# Nanobody substitutions against a thioredoxin domain-containing protein

The target is a thioredoxin domain-containing protein from Desulfobacteraceae.

Target sequence: MKYKKRTITLILLACSLTFAWAATPEKTTRITWTTYEKGMAMAEKQNKKIFLYFHADWCTYCKKMELTTFKDKGIIDYLNKNYIAITVDSDREKKIASRFGVRGLPTTWFLKSDSGKLSSMPGYIDANRLLTILKFINTESYEKMSYQDFKATL

Starting nanobody, numbered sequentially rather than by an antibody scheme: QVQLQESGGGSVQAGGSLRLSCVASGSIYGKIQLDWYRQAPGKQRELVAGINLFDGTKYGDFVKGRFTISRDNAKNTVYLQMDSLKPEDTAVYYCAANEPGGASSDPPYWGHGTQVTVSS

Co-folded model of the target and the binder:
């Protein structure tokens, strides 16, 4: 009886340790990109803002942003924790690009978890500026103050 | 739910200045883009200036540094300062905004327009 209770406890503890180990978040060194349809569904279910990135293979400033801004550890960590990041190839997904009025690349859109449009940013965005924007949107500070005032609180 | 009311239009001599105002009913914080458009008789509506959620500005090519868009959050107002006005600036000027919302029901909000007339 005593060894059976200890065996059950060890099994439960081992299951708990195994479950806790298996539930440990994976370390990531890159942004977790998803597709448009999957990402929209994920954002709604997880109640997260959407970071929607439009690019194409010929886009020189897209490559610059991908090699600089999207390699920044602060950007990677903040996006992966707080947003659903969606990548859209504007040449492959012309209907989606048209739906968002994309005229030049790169273009970044910010959406609510229900896909409601908040704002867009055309062109290259460096890591410091993007991180400030991500915080402004994620904290919903745009409901209470201007972007200039928000920057002053940082 | 957002309603926009323009004011400050009128008649001015070439080289003169006008300041247009757009007062929003409701909060314009969390609204997406605040734009000024214009439409001259027989022409398509064209972008004059825009200010985004992040205080980023854009201007139509014809502006050439003569106009400045700005925002006063305390007054719920967006301004268009127009300097060095030319007869070709004669048009009805419209304020426009999009409300944050669902993907299927997000039409632009427009004001009624204000007439600007520039005489030589």
């Amino acid at each position: 009886m005593k060894y059976k209770k200890r065996t059950i406890t060890l099994i439960l503890l081992a299951c708990s340790l195994t479950f806790a180990w298996a539930a440990t978040p994976e370390k990531t060194t890159r942004i977790t990109w998803t597709t448009y349809e999957k990402g929209m569904a994920m954002a709604e279910k997880q109640n997260k803002k959407i970071f929607l990135y439009f690019h194409a293979d010929w886009c020189t400033y897209c490559k610059k942003m991908e090699l600089t801004t999207f390699k920044d550890k602060g950007i990677i960590d903040y996006l992966n924790k707080n947003y659903i990041a969606i990548t859209v190839d504007s040449d492959r997904e012309k209907k989606i690009a048209s739906r968002f009025g994309v005229r030049g690349l790169p273009t970044t859109w910010f959406l609510k978890s229900d896909s409601g449009k908040l704002s867009s940013m055309p062109g290259y965005i460096d890591a410091n500026r993007l991180l400030t924007i991500l915080k402004f949107i994620n904290t919903e500070s745009y409901e209470k103050m201007s972007y200039q005032d928000f920057k002053a609180t940082l | 739910q957002v309603q926009l009311q323009e004011s400050g239009g009128g008649s001015v001599q070439a080289g003169g200045s006008l300041r247009l105002s757009c007062v929003a009913s409701g909060s314009i914080y969390g609204k997406i883009q605040l734009d000024w458009y214009r439409q001259a008789p027989g022409k398509q509506r064209e972008l004059v200036a825009g200010i985004n959620l992040f205080d980023g500005t854009k201007y139509g090519d014809f502006v050439k540094g003569r106009f400045t868009i700005s925002r006063d959050n305390a007054k719920n107002t967006v301004y268009l300062q127009m300097d060095s006005l030319k007869p070709e600036d004669t048009a009805v000027y419209y304020c426009a905004a999009n409300e944050p919302g669902g993907a299927s029901s997000d039409p632009p909000y427009w004001g009624h327009g204000t007439q600007v007339t520039v005489s030589s």

Nothing here is measured in a laboratory; structures and outcomes alike are computed predictions.

## The CDR loops and the target's strand and helices

Predicted affinity following G102W turns out essentially unchanged from the starting design, which serves as the reference. The pose shifts, but neither glycine nor tryptophan at this CDR3 position makes steady contact with the target.

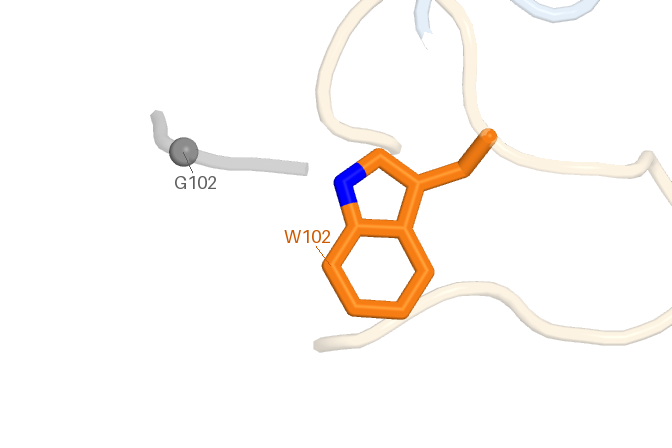
G102W with the old binder overlaid on the new pose, the old residue gray and the new orange; target residues, blue in other close-ups, are too distant to appear. Throughout, dashed lines are the polar contacts of just the one model drawn; the text counts only contacts that most of the models share.

For the I32Y/L53V mutant, predicted affinity declines. In the reference, I32 of CDR1 rests against target L118 and S119, and L53 of CDR2 against target S119, F136 and Y142. Enlarging one side chain while shortening the other may spoil this fit, but the mutant has no reliable pose to examine.

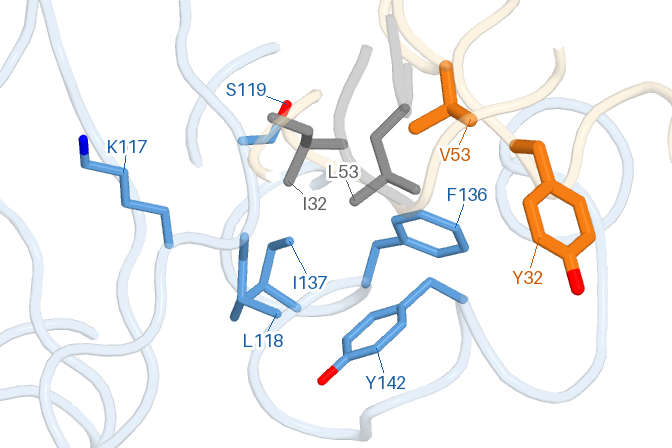
I32Y/L53V with target L118, S119, F136 and Y142.

Relative to the reference, F54Y/D55W/G101D seems to strongly disfavor complex formation. F54 of CDR2 occupies a largely hydrophobic pocket formed by target F110, S119, M121, I133, F136, I137 and Y147. Binder D55 hydrogen-bonds to the target's Q148 backbone, and G101 of CDR3 grazes target G116 and K117. The mutant cannot be placed with confidence, and no single substitution can be blamed.

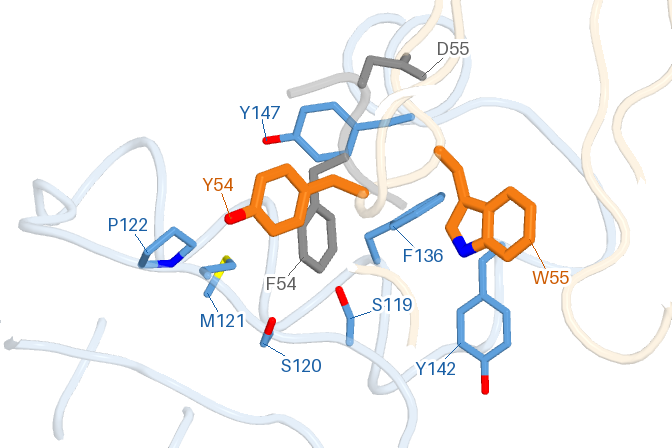
F54Y/D55W with target M121, F136, Y142 and Y147.

Carrying G30L, the nanobody is predicted to bind much like the reference. G30 of CDR1 only brushes target Y142, and leucine finds no steady partner. The pose shifts so that framework N73 hydrogen-bonds to the target backbone at Y142 and M145 and lies against M145, without net benefit.

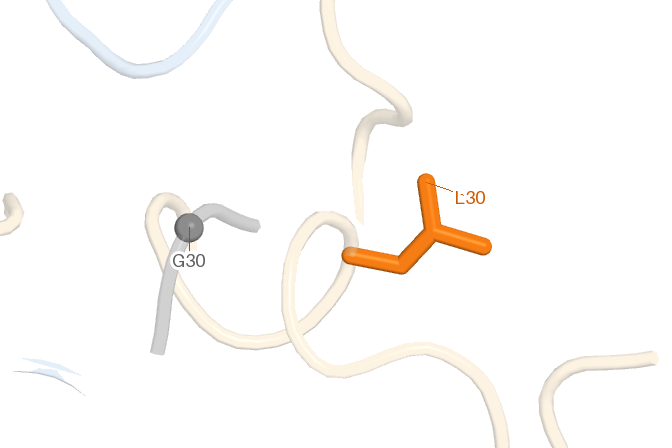
G30L with the old binder overlaid on the new pose and no target residue near enough to draw.

Given Y29A/G30K/A103G, the expected binding is about unaltered. CDR1 loses the faint contact of Y29 with target Y142 and E143, while position 30 trades a light touch on Y142 for one on E143. Position 103 in CDR3 has no steady contact either way, so little is at stake.

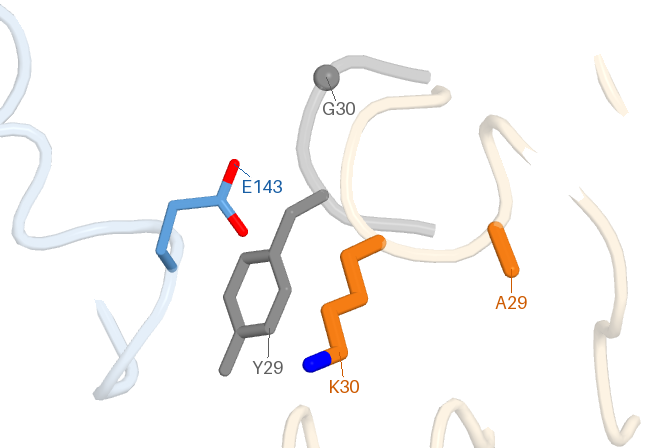
Y29A/G30K near target E143, with the old binder overlaid on the new pose.

Modelled affinity following L53F/F54P/P100W is lower, and the pose is uncertain. Both hydrophobic CDR2 contacts are altered, along with a CDR3 proline that skims target K117. Proline at 54 would probably underfill the pocket and constrain the loop, though its effect is not isolated.

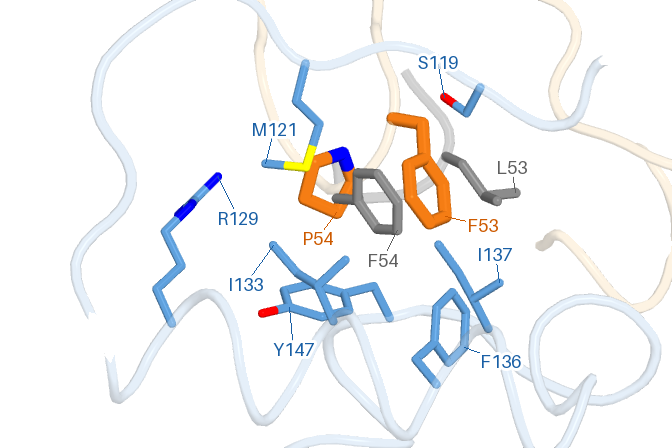
L53F/F54P with target S119, M121, I133, F136 and Y147.

For F54Y alone, predicted affinity declines, again without a dependable pose. The only addition is a hydroxyl group, which suggests that the pocket around target F110, M121 and I133 lacks either the room or a hydrogen-bonding partner for it.

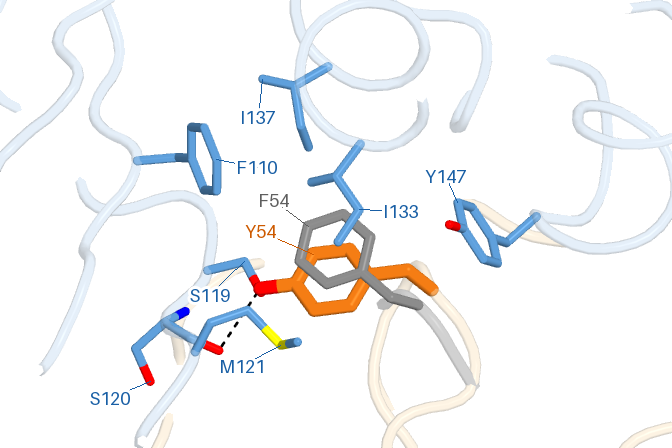
F54Y with target F110, M121, I133, I137 and Y147.

G101S/D106A seems to leave predicted complex formation unaffected. In CDR3, position 101 loses its marginal contact with target G116 and K117, and position 106 has no steady partner before or after. The starting design remains the reference.

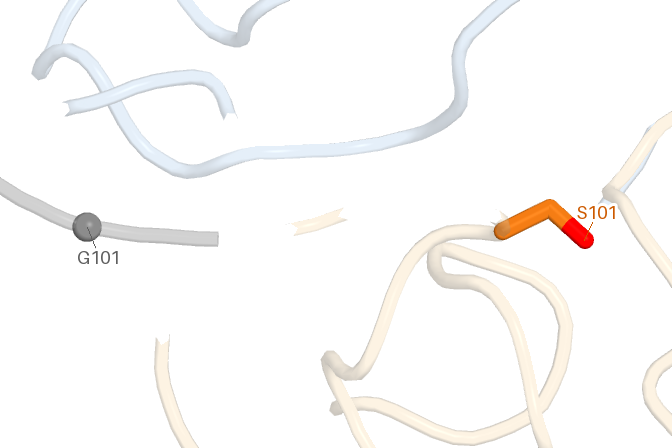
G101S with the old binder overlaid on the new pose and no target residue within drawing range.

## CDR1 and CDR2 around target Y142

Carrying G30H/K31R/G56A, the nanobody is predicted to be a stronger binder, and this mutant becomes the reference. Where G30 only brushed target Y142, H30 lies along target E143, K144 and M145 and hydrogen-bonds to their backbone. K31 scarcely reached target L118, whereas R31 sits against Y142 and E143 and forms a salt bridge with the latter. A56 gives CDR2 a new contact with target M121.

The pose also shifts, adding hydrogen bonds from binder Q33 to the target's L118 backbone and S119, and from binder N73 to target S146. Histidine's polar ring and arginine's charge plausibly suit this exposed stretch, but the three substitutions share the credit.

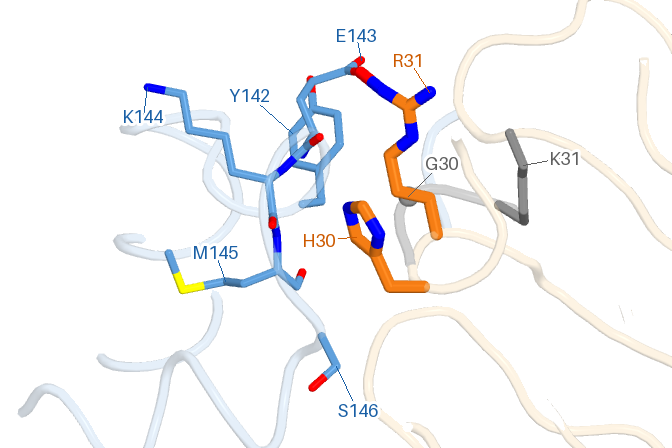
G30H/K31R with target Y142, E143, K144, M145 and S146.

Given L53Y, binding is expected to diminish. Tyrosine keeps the contact with target S119 but loses F136 and Y142. Binder R31 also leaves target Y142, and Q33 loses its hydrogen bond to S119. The ring is probably too bulky for a site that accommodates leucine.

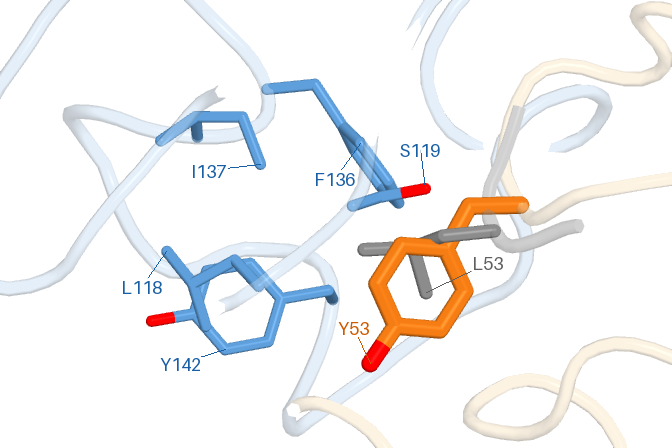
L53Y with target S119, F136 and Y142.

Predicted affinity following N52D/L53N turns out far lower, with no trustworthy pose. In the reference, N52 of CDR2 hydrogen-bonds to the target's S120 backbone. Aspartate lacks asparagine's side-chain donor, and N53 would bring a polar amide to target F136 and Y142; either could contribute.

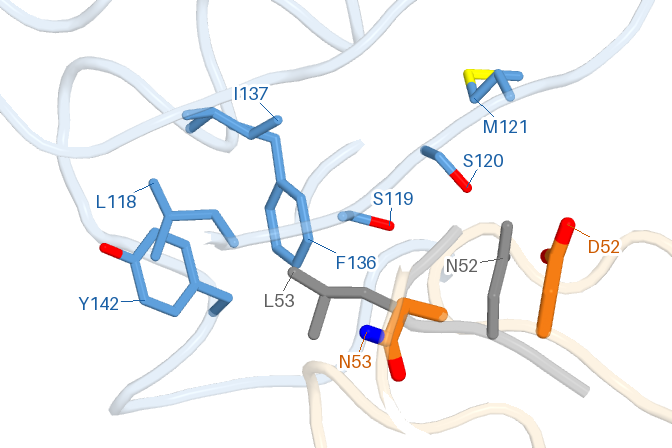
N52D/L53N with target S119, S120, F136 and Y142.

For the F54L mutant, predicted affinity improves, making it the reference. Leucine retains the pocket contacts except target I137. Binder N52 gains a hydrogen bond to target S119 as Q33 loses one, and framework D61 forms a salt bridge with target R103. The smaller, still nonpolar side chain may let the nanobody settle more favorably.

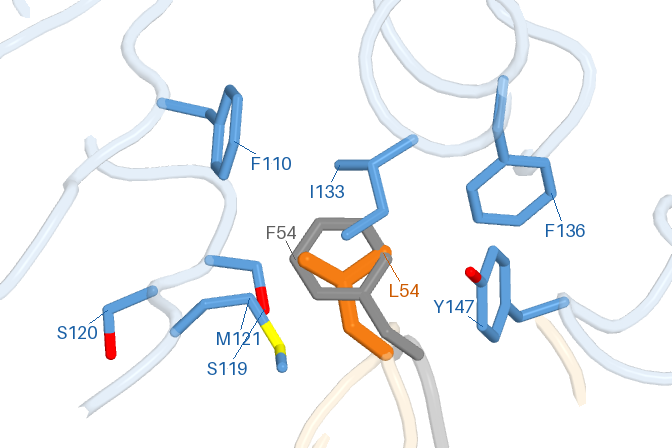
F54L with target F110, M121, I133, F136 and Y147.

Relative to this reference, R31G/L54I/A56Q is predicted to greatly disfavor complex formation. G31 gives up target Y142 and the E143 salt bridge, merely grazing K117 and L118. I54, branched nearer the backbone than leucine, loses target F110 and S119. Position 56 only skims the region of target M121, both before and after.

In the shifted pose, binder H30 disengages from target K144 and no longer lies against M145. New contacts, from binder L53 to target L118 and from D55 to the Y147 and Q148 backbone, evidently do not compensate.

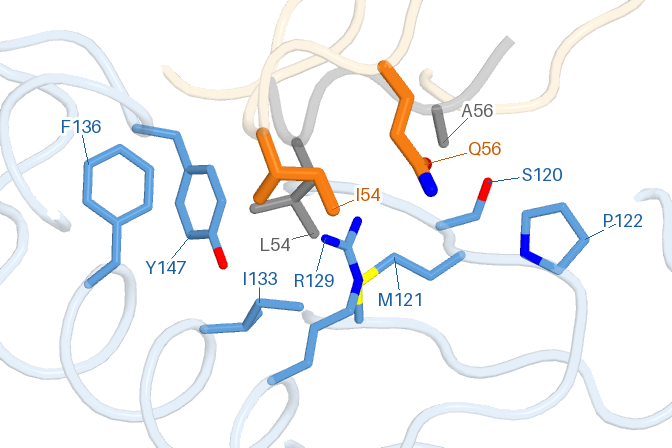
L54I/A56Q with target M121, R129, I133, F136 and Y147.

Carrying R31K, the nanobody is predicted to be no different a binder, so arginine stays. Lysine preserves the salt bridge with target E143, although the Y142 contact and the hydrogen bond from binder H30 to the K144 backbone disappear. Positive charge appears to be what counts here.

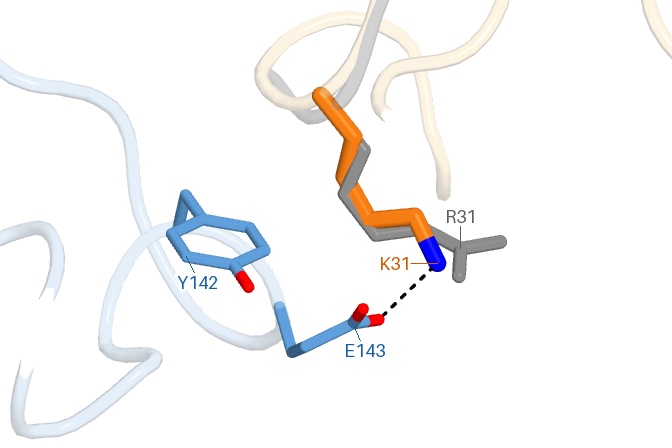
R31K with target Y142 and E143.

## CDR2 and CDR3 along target D114 to S120

Given Y29F/L53I/A103K, the expected binding is improved, and all three substitutions enter the reference. Position 29 has no steady contact before or after, and I53 keeps target S119 and Y142 but drops F136. Unlike A103, K103 reaches target D114, resting against it and hydrogen-bonding to its backbone, while binder G102 pairs backbone to backbone with target K117.

Binder H30 loses its bond to the K144 backbone, and R31 its Y142 contact. Engagement of CDR3 is a plausible source of the gain, though no mutant isolates it.

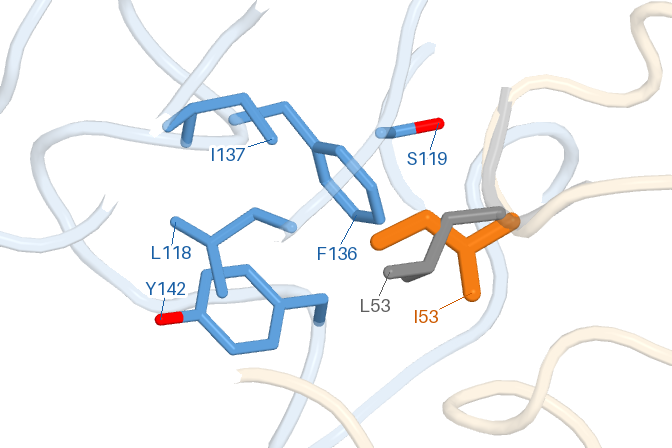
L53I with target L118, S119, F136 and Y142.

Modelled affinity following N52G/L54F/K103Y is much lower. Glycine removes the hydrogen bonds from position 52 to target S119 and the S120 backbone. F54 fills the pocket, adding target S120 and I137, but phenylalanine has already been outranked by leucine here. Y103 abandons target D114 for side-chain contact and backbone pairing with K117. Each substitution may carry part of the cost.

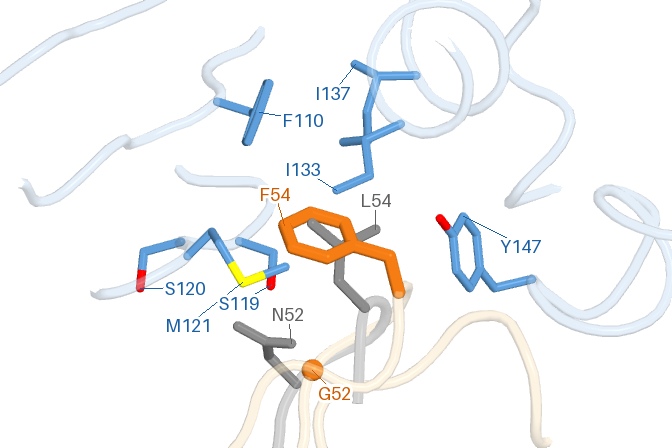
N52G/L54F with target F110, S119, S120, M121 and I137.

For P100A/G102W, predicted affinity improves, and both substitutions are kept. P100, which now rests on target Y142, gives way to an alanine that only grazes K117, L118 and Y142. W102 retains the backbone hydrogen bond with target K117 and lays its ring against W109 and K117, while binder K103 gains target S115 and G116.

G102W was neutral in the starting design, where it found no partner. It may help once CDR3 lies against the target, or removing the proline may let the loop adjust; these possibilities are not separated.

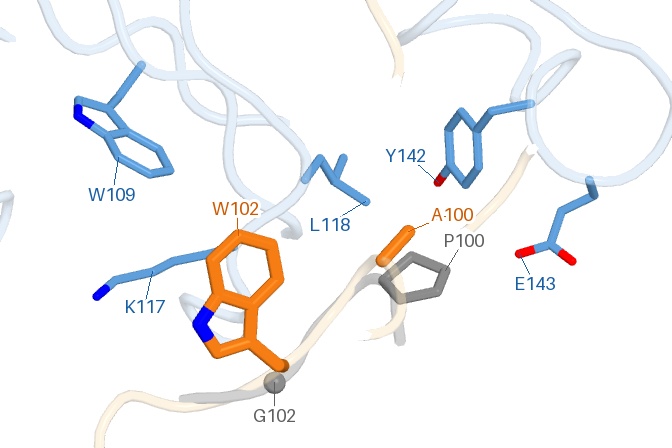
P100A/G102W with target W109, K117, L118 and Y142.

## The interface as a whole

The best design combines Y29F/G30H/K31R/L53I/F54L/G56A/P100A/G102W/A103K. It has a confidently modelled interface and is predicted to bind far better than the starting nanobody.

Its sequence: QVQLQESGGGSVQAGGSLRLSCVASGSIFHRIQLDWYRQAPGKQRELVAGINILDATKYGDFVKGRFTISRDNAKNTVYLQMDSLKPEDTAVYYCAANEAGWKSSDPPYWGHGTQVTVSS

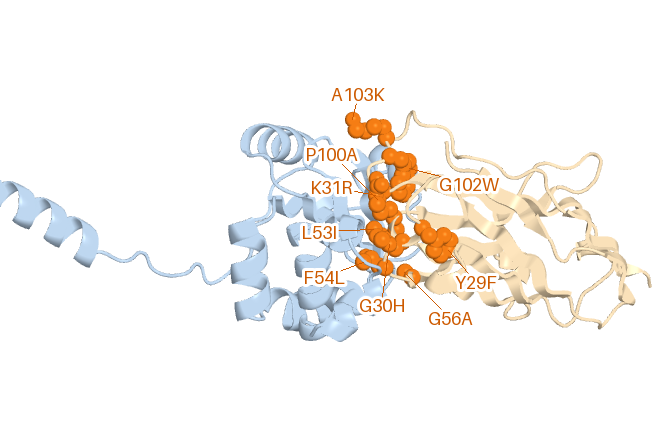
The whole complex, with the target pale blue, the binder pale orange and side chains that differ from the start as orange spheres.

In CDR2, the predictions favor a nonpolar residue at 54 for the pocket lined by target F110, M121, I133, F136 and Y147, with leucine preferred over phenylalanine. Position 53 suits leucine or isoleucine against target S119 and Y142. On either side, binder N52 hydrogen-bonds to target S119 and the S120 backbone, and D55 to target Q148.

In CDR1, they favor histidine at 30, bonding to the target backbone between Y142 and M145, and arginine or lysine at 31, opposite target E143. In CDR3, they favor backbone pairing of positions 101 and 102 with target K117, tryptophan at 102 against target W109, and lysine at 103, which in the best design forms a salt bridge with target D114. Support for H30, W102 and K103 comes from combined substitutions.

The clearest thing to avoid is tyrosine at 53 or 54, each of which lowers predicted affinity on its own. Mutants that replace N52 or remove the charge at 31 also fare badly, although always alongside other changes. Altering residues that lie out of the target's reach does little.